Mutating an antibody Fv against a YdbL family protein

The target, a YdbL family protein from Oceanospirillaceae (possibly one domain of it): MIKYALKTVMKPFILLTLMFSLANTAWALSLDEAKSQGLVGELSNGYLGLVKNGNAAVKNLVDDINRKRRAAYAAKAKKAGVELKIIEIRIGERLQERANKGEYVQRSNGQWQQK

The starting Fv, with heavy chain (HC) and light chain (LC) variable domains: VH: QVQLVQSGAEVKKPGSSVKVSCKASGGSISDLDISWVRQAPGQGLEWMGWILPIFDATNYAQKFQGRVIITADESSNTAYMELNSLKSEDTAVYYCAKRESFFSIFSDKNALGGFDIWGQGTMVTVSS VL: DIVLTQTPLSLPVSLGDQASISCRSSQSSEDKYDFSDLHWYLQKPGQSPKLLIYKVSNRASGVPDRFSGSGSGTDFTLKISRVEAEDLGVYFCSQSLLGVKVTFGAGTKLELK

This is the structural model for those sequences.
């Protein structure tokens, strides 16, 4: 896919640039949009959760990001010589602190709270 | 306002253990992120470990792993640091210090800021 | 592990001088989950450390505006615009690594010439 798409799009210079720009922009805006709409929020354990019932696209976004997060957290736990839970708790605390005003964070008792 | 009051000075022999207490007042210890930091005479600050009581989670500096045990007792609102197999190099002032835990309070304040409240320190002397 | 290198280790001053203390971290963030925050403490003789600056540049409650912090990446600076007698003591930088571990610099003793 990448090799073939790059060669094809390089011939129509403008198309490759637009697809690359849109992909980067859409990725950032999709997560930001889901958070700003109150569809997803930060759990206390460092993962995204559904605040409201979302469509399949929102569920897939959450699942994909959480898979990537878990892999990153596991690598950090190994490097630091600590259990994965320690990394999850600490990063979760930071992600909830950094959440923007109006975004959702989950309290330790399971309740969602808007910042 | 939270305050941290530590137990009194101790004189110990090599090979023994010490358990220093850190009593919180003006707030629940469950809302705190408590660290233990020591300072040998004329030396700098050395972080030993933390406890986050709301999750019953601890982490220790590698140097102290296997020798230090940090606990919290919510009924007495007190954190403890126990250091085993004492050596003369463990002669130091031992401090407890706290940060706010974001999980227990939701505010505009920075829960992951620096250590804003410190105990008065507990001198532990290990005589050879 | 992260090492914080403070310079100078001793800083002789006259009252009214400007003072500057450096703290250099051996690592910077590698990805968006590598959070670390730099703080500054003052310890006066016979006292517990007191928080001066948190998260690089924020003054703690009651800290005079002659204290300022700055920096990014691996290089951080504490400045005192006009040293007063009450500012004498040992200054420590500290970094919380991933929220998992805490490191202190060796300290800088601010003392009269």
């Amino acid at each position: 896919m990448i090799k073939y798409a790059l060669k094809t799009v390089m011939k129509p210079f403008i198309l490759l640039t637009l697809m690359f720009s849109l992909a980067n922009t859409a990725w950032a805006l999709s997560l930001d949009e889901a958070k700003s709409q109150g569809l997803v929020g930060e759990l206390s354990n460092g993962y995204l959760g559904l605040v409201k019932n979302g469509n399949a696209a929102v569920k897939n976004l959450v699942d994909d990001i959480n898979r990537k997060r878990r892999a990153a957290y596991a690598a950090k736990a190994k490097k630091a010589g600590v259990e994965l839970k320690i990394i999850e708790i600490r990063i979760g605390e930071r992600l909830q602190e950094r959440a923007n005003k109006g975004e959702y964070v989950q309290r330790s008792n399971g309740q969602w709270q808007q910042k | 306002q939270v305050q941290l009051v530590q137990s009194g000075a101790e004189v110990k022999k090599p090979g023994s253990s010490v358990k220093v207490s850190c009593k919180a007042s003006g707030g629940s210890i469950s809302d705190l992120d408590i660290s233990w930091v020591r300072q040998a005479p004329g030396q700098g600050l050395e972080w030993m470990g933390w406890i986050l009581p709301i999750f019953d989670a601890t982490n220790y500096a590698q140097k102290f792993q296997g020798r230090v045990i940090i606990t919290a007792d919510e009924s007495s609102n007190t954190a403890y640091m126990e250091l085993n197999s004492l050596k003369s190099e463990d002669t130091a002032v031992y401090y407890c210090a706290k940060r706010e835990s974001f999980f227990s309070i939701f505010s505009d304040k920075n829960a992951l800021g620096g250590f804003d409240i410190w105990g008065q320190g507990t001198m532990v002397t290990v005589s050879s | 592990d992260i090492v914080l290198t403070q310079t100078p280790l001793s800083l002789p001053v006259s009252l009214g001088d400007q003072a500057s203390i450096s703290c250099r971290s051996s690592q910077s963030s590698e990805d968006k989950y590598d959070f670390s925050d730099l703080h500054w403490y003052l310890q006066k003789p016979g006292q517990s450390p007191k928080l001066l600056i948190y998260k690089v540049s924020n003054r703690a409650s009651g800290v005079p505006d002659r204290f300022s912090g700055s920096g990014s990446g691996t290089d951080f600076t504490l400045k005192i615009s006009r040293v007063e007698a009450e500012d004498l003591g040992v200054y420590f930088c500290s970094q919380s690594l991933l929220g998992v571990k805490v490191t202190f610099g060796a300290g800088t003793k601010l003392e009269l010439k």

The site is mostly helical. Target I86, I89 and I91 offer hydrophobic surface among basic K76, R90 and R94 and acidic E93 and E97, with loops around S44, A80 and S108 nearby. Antibody residues are labelled HC or LC and numbered sequentially along each chain; unlabelled residues belong to the target.

All structures and outcomes here are computed from models of the interface, and none is measured. Each variant is made from, and compared with, the baseline: the best design so far.

1. HC F106→W + LC D31→R is predicted to bind much more weakly. HC F106, in CDR-H3, packs against target V105 and Q113, while LC D31, in CDR-L1, forms a salt bridge with K76. Neither replacement holds a steady contact, and the antibody adopts a different pose. Reversing the charge beside a lysine is a plausible cause, though the bulkier tryptophan may also contribute.

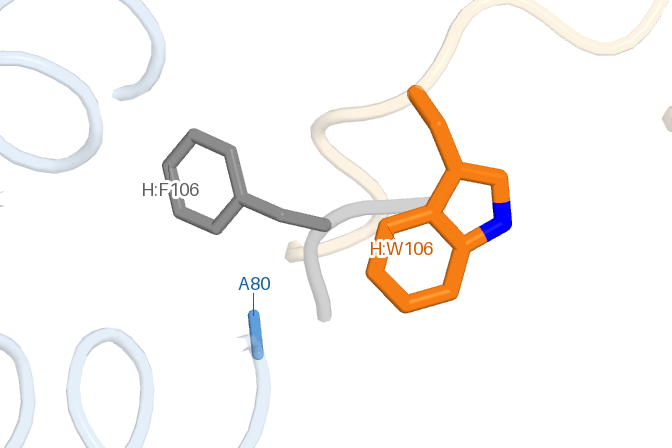
HC F106→W near target A80, with the baseline overlaid on the variant's pose, the old side chain in gray, the new one in orange and target residues in blue. Each close-up shows one of several predicted models, with close polar atoms joined by dashes; the text goes by what most predictions agree on, which may be fewer bonds.

2. With HC D33→S + LC Y33→G, computed binding drops sharply. HC D33, in CDR-H1, pairs with target R90, and the ring of LC Y33 lies against R69, A72, Y73, K76 and I91. The variant has no reliable pose, so its contacts cannot be read. Removing both a salt bridge and a broad packing surface probably costs too much.

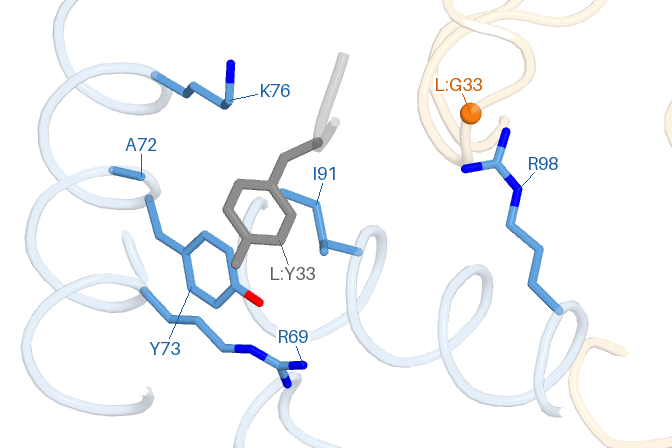
LC Y33→G overlaid on the baseline pose, with target R69, A72, Y73, K76 and I91.

3. HC N110→S + LC D34→S is predicted to be neutral. HC 110 only grazes target E97 with either side chain. LC S34 replaces a salt bridge to K76 with a hydrogen bond, and elsewhere LC E30 loses its bridge to K79 while HC L52 gains packing on R90. A small polar group seems sufficient at LC 34, perhaps because LC D31 still supplies a charge for K76.

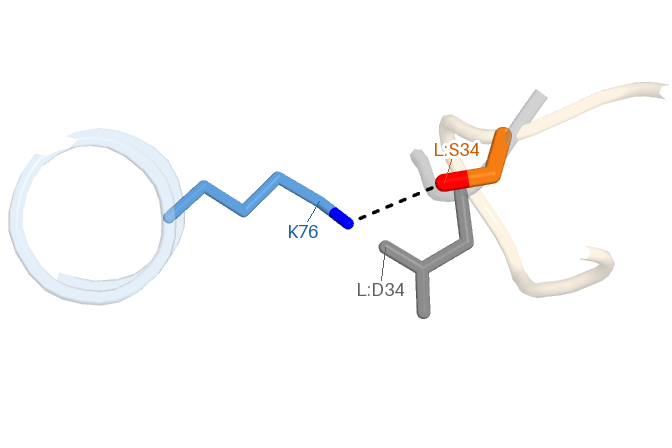
LC D34→S beside target K76.

4. HC S101→K + HC F103→M underperforms in silico. HC F103 spans target S44, I89, G92, E93 and Q96, but the flexible methionine finds no steady contact. Nor does the lysine, although the serine it replaces brushes acidic E93. HC F102 also loses its backbone hydrogen bond to E93 and HC F106 loses its packing, suggesting a disturbance along CDR-H3.

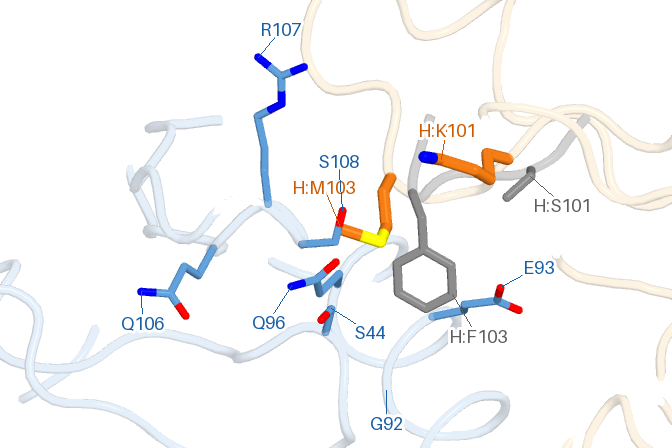
HC F103→M and HC S101→K, with target S44, G92, E93 and Q96.

5. HC D33→N + LC F35→R is far less likely to bind, by the model. Asparagine keeps the shape of HC D33 but lacks the charge that pairs with target R90. LC F35 rests on I91 and R94, so arginine there would bring a positive charge to an already basic patch. Either change could explain why no dependable pose emerges.

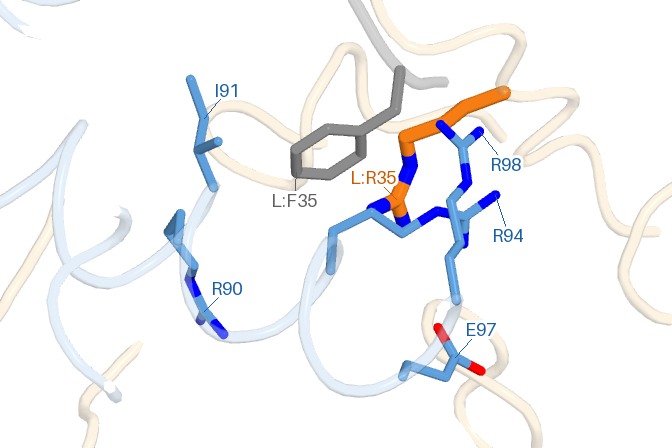
LC F35→R overlaid on the baseline pose, with target R90, I91, R94, E97 and R98.

6. HC F55→T + LC G99→S is predicted to be strongly deleterious. HC F55, in CDR-H2, packs against target I89, and the backbone of LC G99, in CDR-L3, hydrogen-bonds to R90. The model cannot place this variant with confidence. Threonine may be too short to reach I89, or serine may disturb a backbone shape that glycine allows.

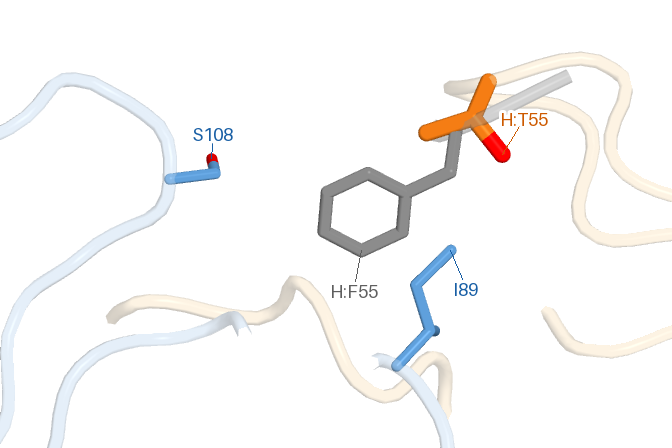
HC F55→T overlaid on the baseline pose, with target I89 and S108.

7. Computed binding goes down with HC L52→I + HC S101→D. HC 52 makes only glancing contact with target I89 and R90, before and after. The aspartate holds no steady contact and might be repelled by E93, with which HC F102 and HC F103 both lose interactions. Since lysine also accompanies a decline, HC 101 may favor a small neutral residue, though neither mutation is tested alone.

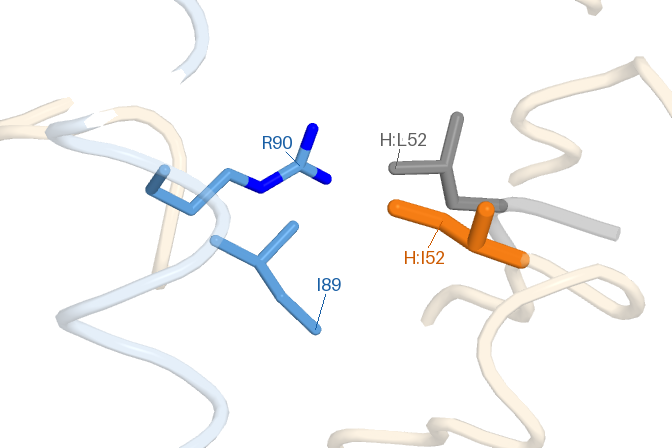
HC L52→I beside target I89 and R90.

8. HC W50→S + LC D37→L underperforms by a wide margin in silico. The large ring of HC W50 covers target I86 and R90, which serine could hardly do. Leucine cannot reproduce the salt bridge from LC D37 to R94. No trustworthy pose remains, and the two losses cannot be weighed separately.

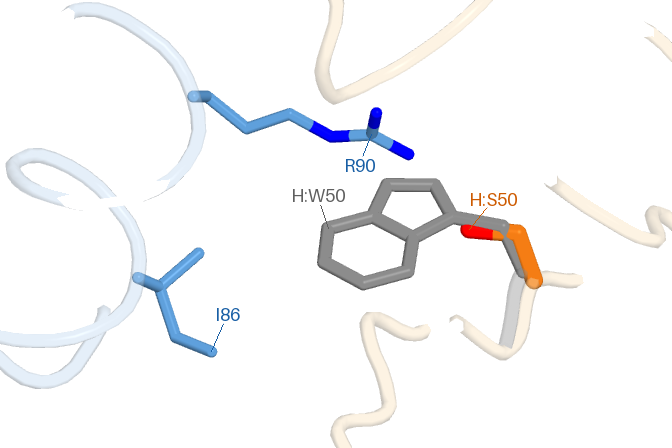
HC W50→S overlaid on the baseline pose, with target I86 and R90.

9. HC I54→M + LC K32→A is predicted to bind more weakly. The local contacts do not explain this: HC 54 still packs against target S108, and LC 32 still skims R98. The losses lie elsewhere, between HC F102 and E93, HC F106 and V105, and LC Y33 and R69.

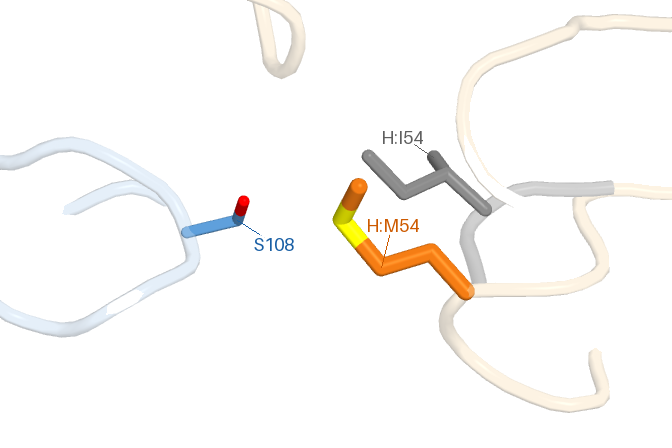
HC I54→M beside target S108.

10. HC L112→F + LC F35→W leaves computed binding about the same. HC F112, in CDR-H3, keeps the packing on target E93 and R94 and adds E97. LC W35 keeps I91 and R94 and extends to L95 and R98. There is room for larger rings here, but the extra contact brings no predicted gain, and the starting design remains the baseline.

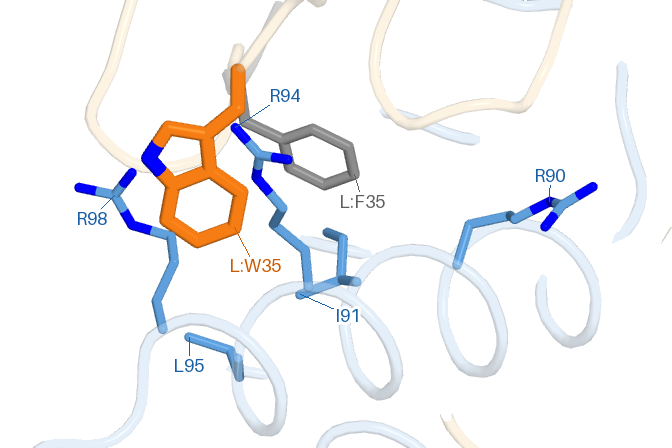
LC F35→W with target I91, R94, L95 and R98.

11. HC F106→I + LC K101→Y is predicted to bind more tightly. LC Y101, in CDR-L3, keeps the lysine's hydrogen bond to the backbone of target A80 and adds packing on A80 and V82. Tyrosine plausibly suits this spot because it combines a hydrogen-bond donor with a ring for nonpolar neighbors. HC I106 keeps Q113 but gives up V105, and its share of the gain is unknown. Both mutations enter the baseline.

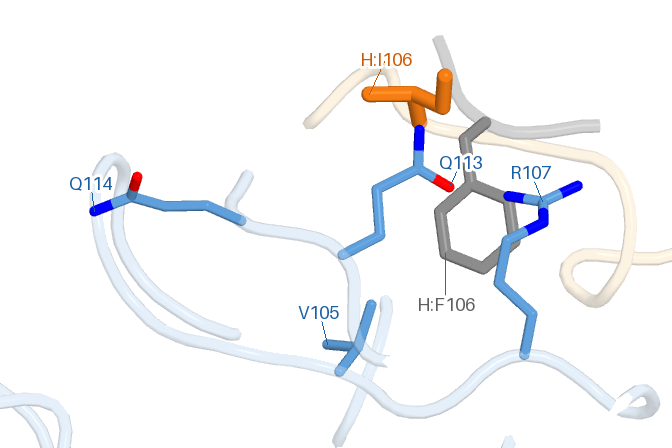
HC F106→I with target V105, R107, Q113 and Q114.

12. HC F55→K + HC F102→I outperforms the new baseline in silico. HC K55 retains the packing on target I89, packs against S44 and hydrogen-bonds to its side chain and backbone. The backbones of HC K55 and HC D56 also bond to K85. Unlike threonine, lysine offers a long hydrocarbon stem with a polar tip, which may be what this spot needs. HC I102 keeps packing on E93 and E97 but loses Q96 and the backbone bond to E93, so that bond appears dispensable. The pair is carried forward.

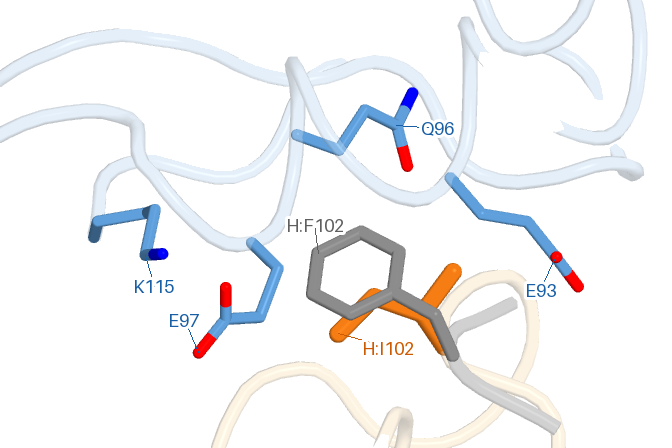
HC F102→I with target E93, Q96, E97 and K115.

13. HC D33→G + LC L98→I is predicted to be deleterious. Glycine removes the salt bridge to target R90, though also the nearby like charge with E93. LC 98 stays in light contact with K76, I87 and R90 and now brushes I91. CDR-H3 gains backbone bonds to E97, but HC W50 slips off I86, HC F103 leaves I89 and HC K55 loses its bond to the S44 backbone. Every variant lacking HC D33 fares worse, which points to its charge, although each carries a second mutation.

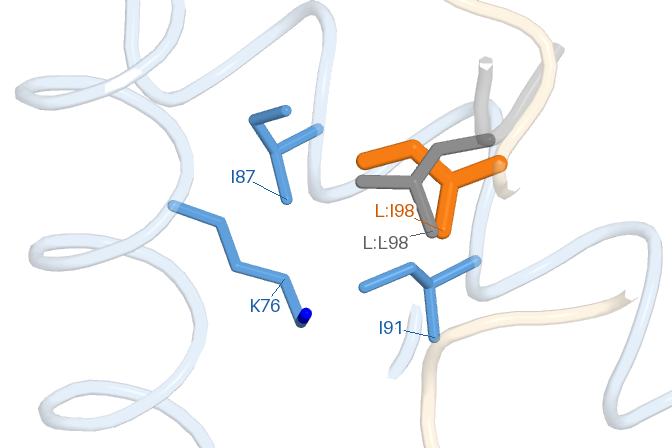
LC L98→I with target K76, I87 and I91.

14. HC F103→L + HC L112→R is about as likely to bind as the baseline, by the model. HC L103 keeps target S44 and E93, gives up I89, G92 and Q96, and gains a backbone hydrogen bond to S108. HC R112 trades packing for a salt bridge with E93, but sits close to positive R90. HC K55 again loses its bond to the S44 backbone. Gains and losses seem to cancel, and the baseline stays.

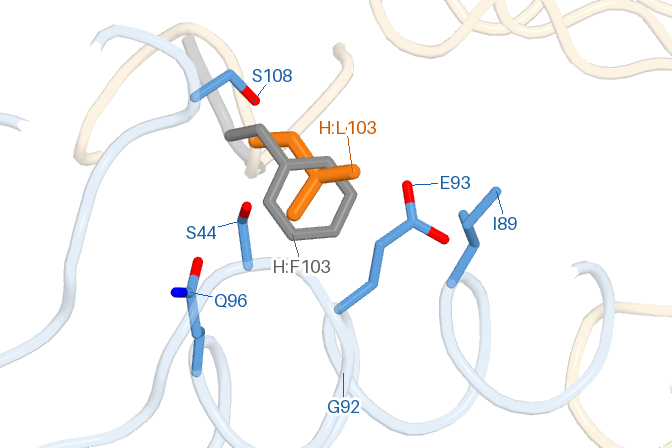
HC F103→L with target S44, I89, G92, E93, Q96 and S108.

The best design is variant 12, which carries HC F55→K + HC F102→I + HC F106→I + LC K101→Y. It has a confidently modelled interface and is predicted to bind much more tightly than the starting Fv.

Its sequence: VH: QVQLVQSGAEVKKPGSSVKVSCKASGGSISDLDISWVRQAPGQGLEWMGWILPIKDATNYAQKFQGRVIITADESSNTAYMELNSLKSEDTAVYYCAKRESIFSIISDKNALGGFDIWGQGTMVTVSS VL: DIVLTQTPLSLPVSLGDQASISCRSSQSSEDKYDFSDLHWYLQKPGQSPKLLIYKVSNRASGVPDRFSGSGSGTDFTLKISRVEAEDLGVYFCSQSLLGVYVTFGAGTKLELK

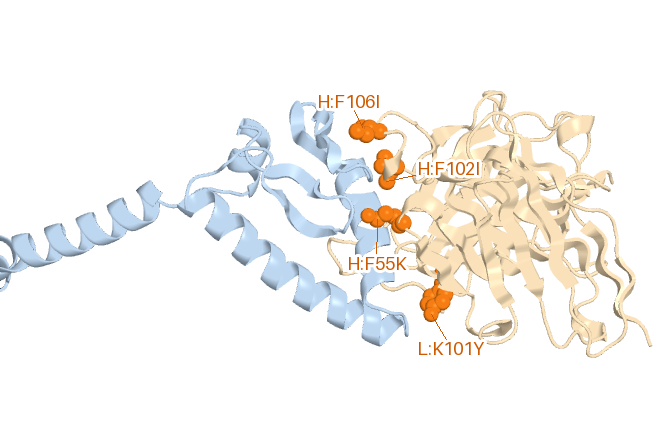
The whole final complex, with the target in pale blue, the antibody in pale orange and the side chains that differ from the start as orange spheres.

For this target, the predictions favor acidic side chains facing its basic residues: HC D33 at R90, LC D31 at K76 and LC D37 at R94. They favor aromatic cover along the helices, with HC W50 on I86 and R90, LC Y33 on A72, Y73, K76 and I91, and phenylalanine or tryptophan at LC 35 beside R94. HC F103 packs broadly around I89 and E93, though leucine is tolerated alongside HC R112. At the edges, the preferred residues both pack and hydrogen-bond, as HC K55 does at S44 and LC Y101 at A80. Isoleucine is accepted at HC 102 and HC 106, and LC 34, HC 110 and HC 112 allow some variation.

Because all mutations come in pairs, these preferences are inferences. The predictions argue against removing the acids at HC 33, LC 31 and LC 37, replacing the main aromatics with small residues, placing arginine by the basic patches at LC 31 or LC 35, and putting a charge at HC 101. They also suggest keeping LC G99, whose backbone bonds to target R90.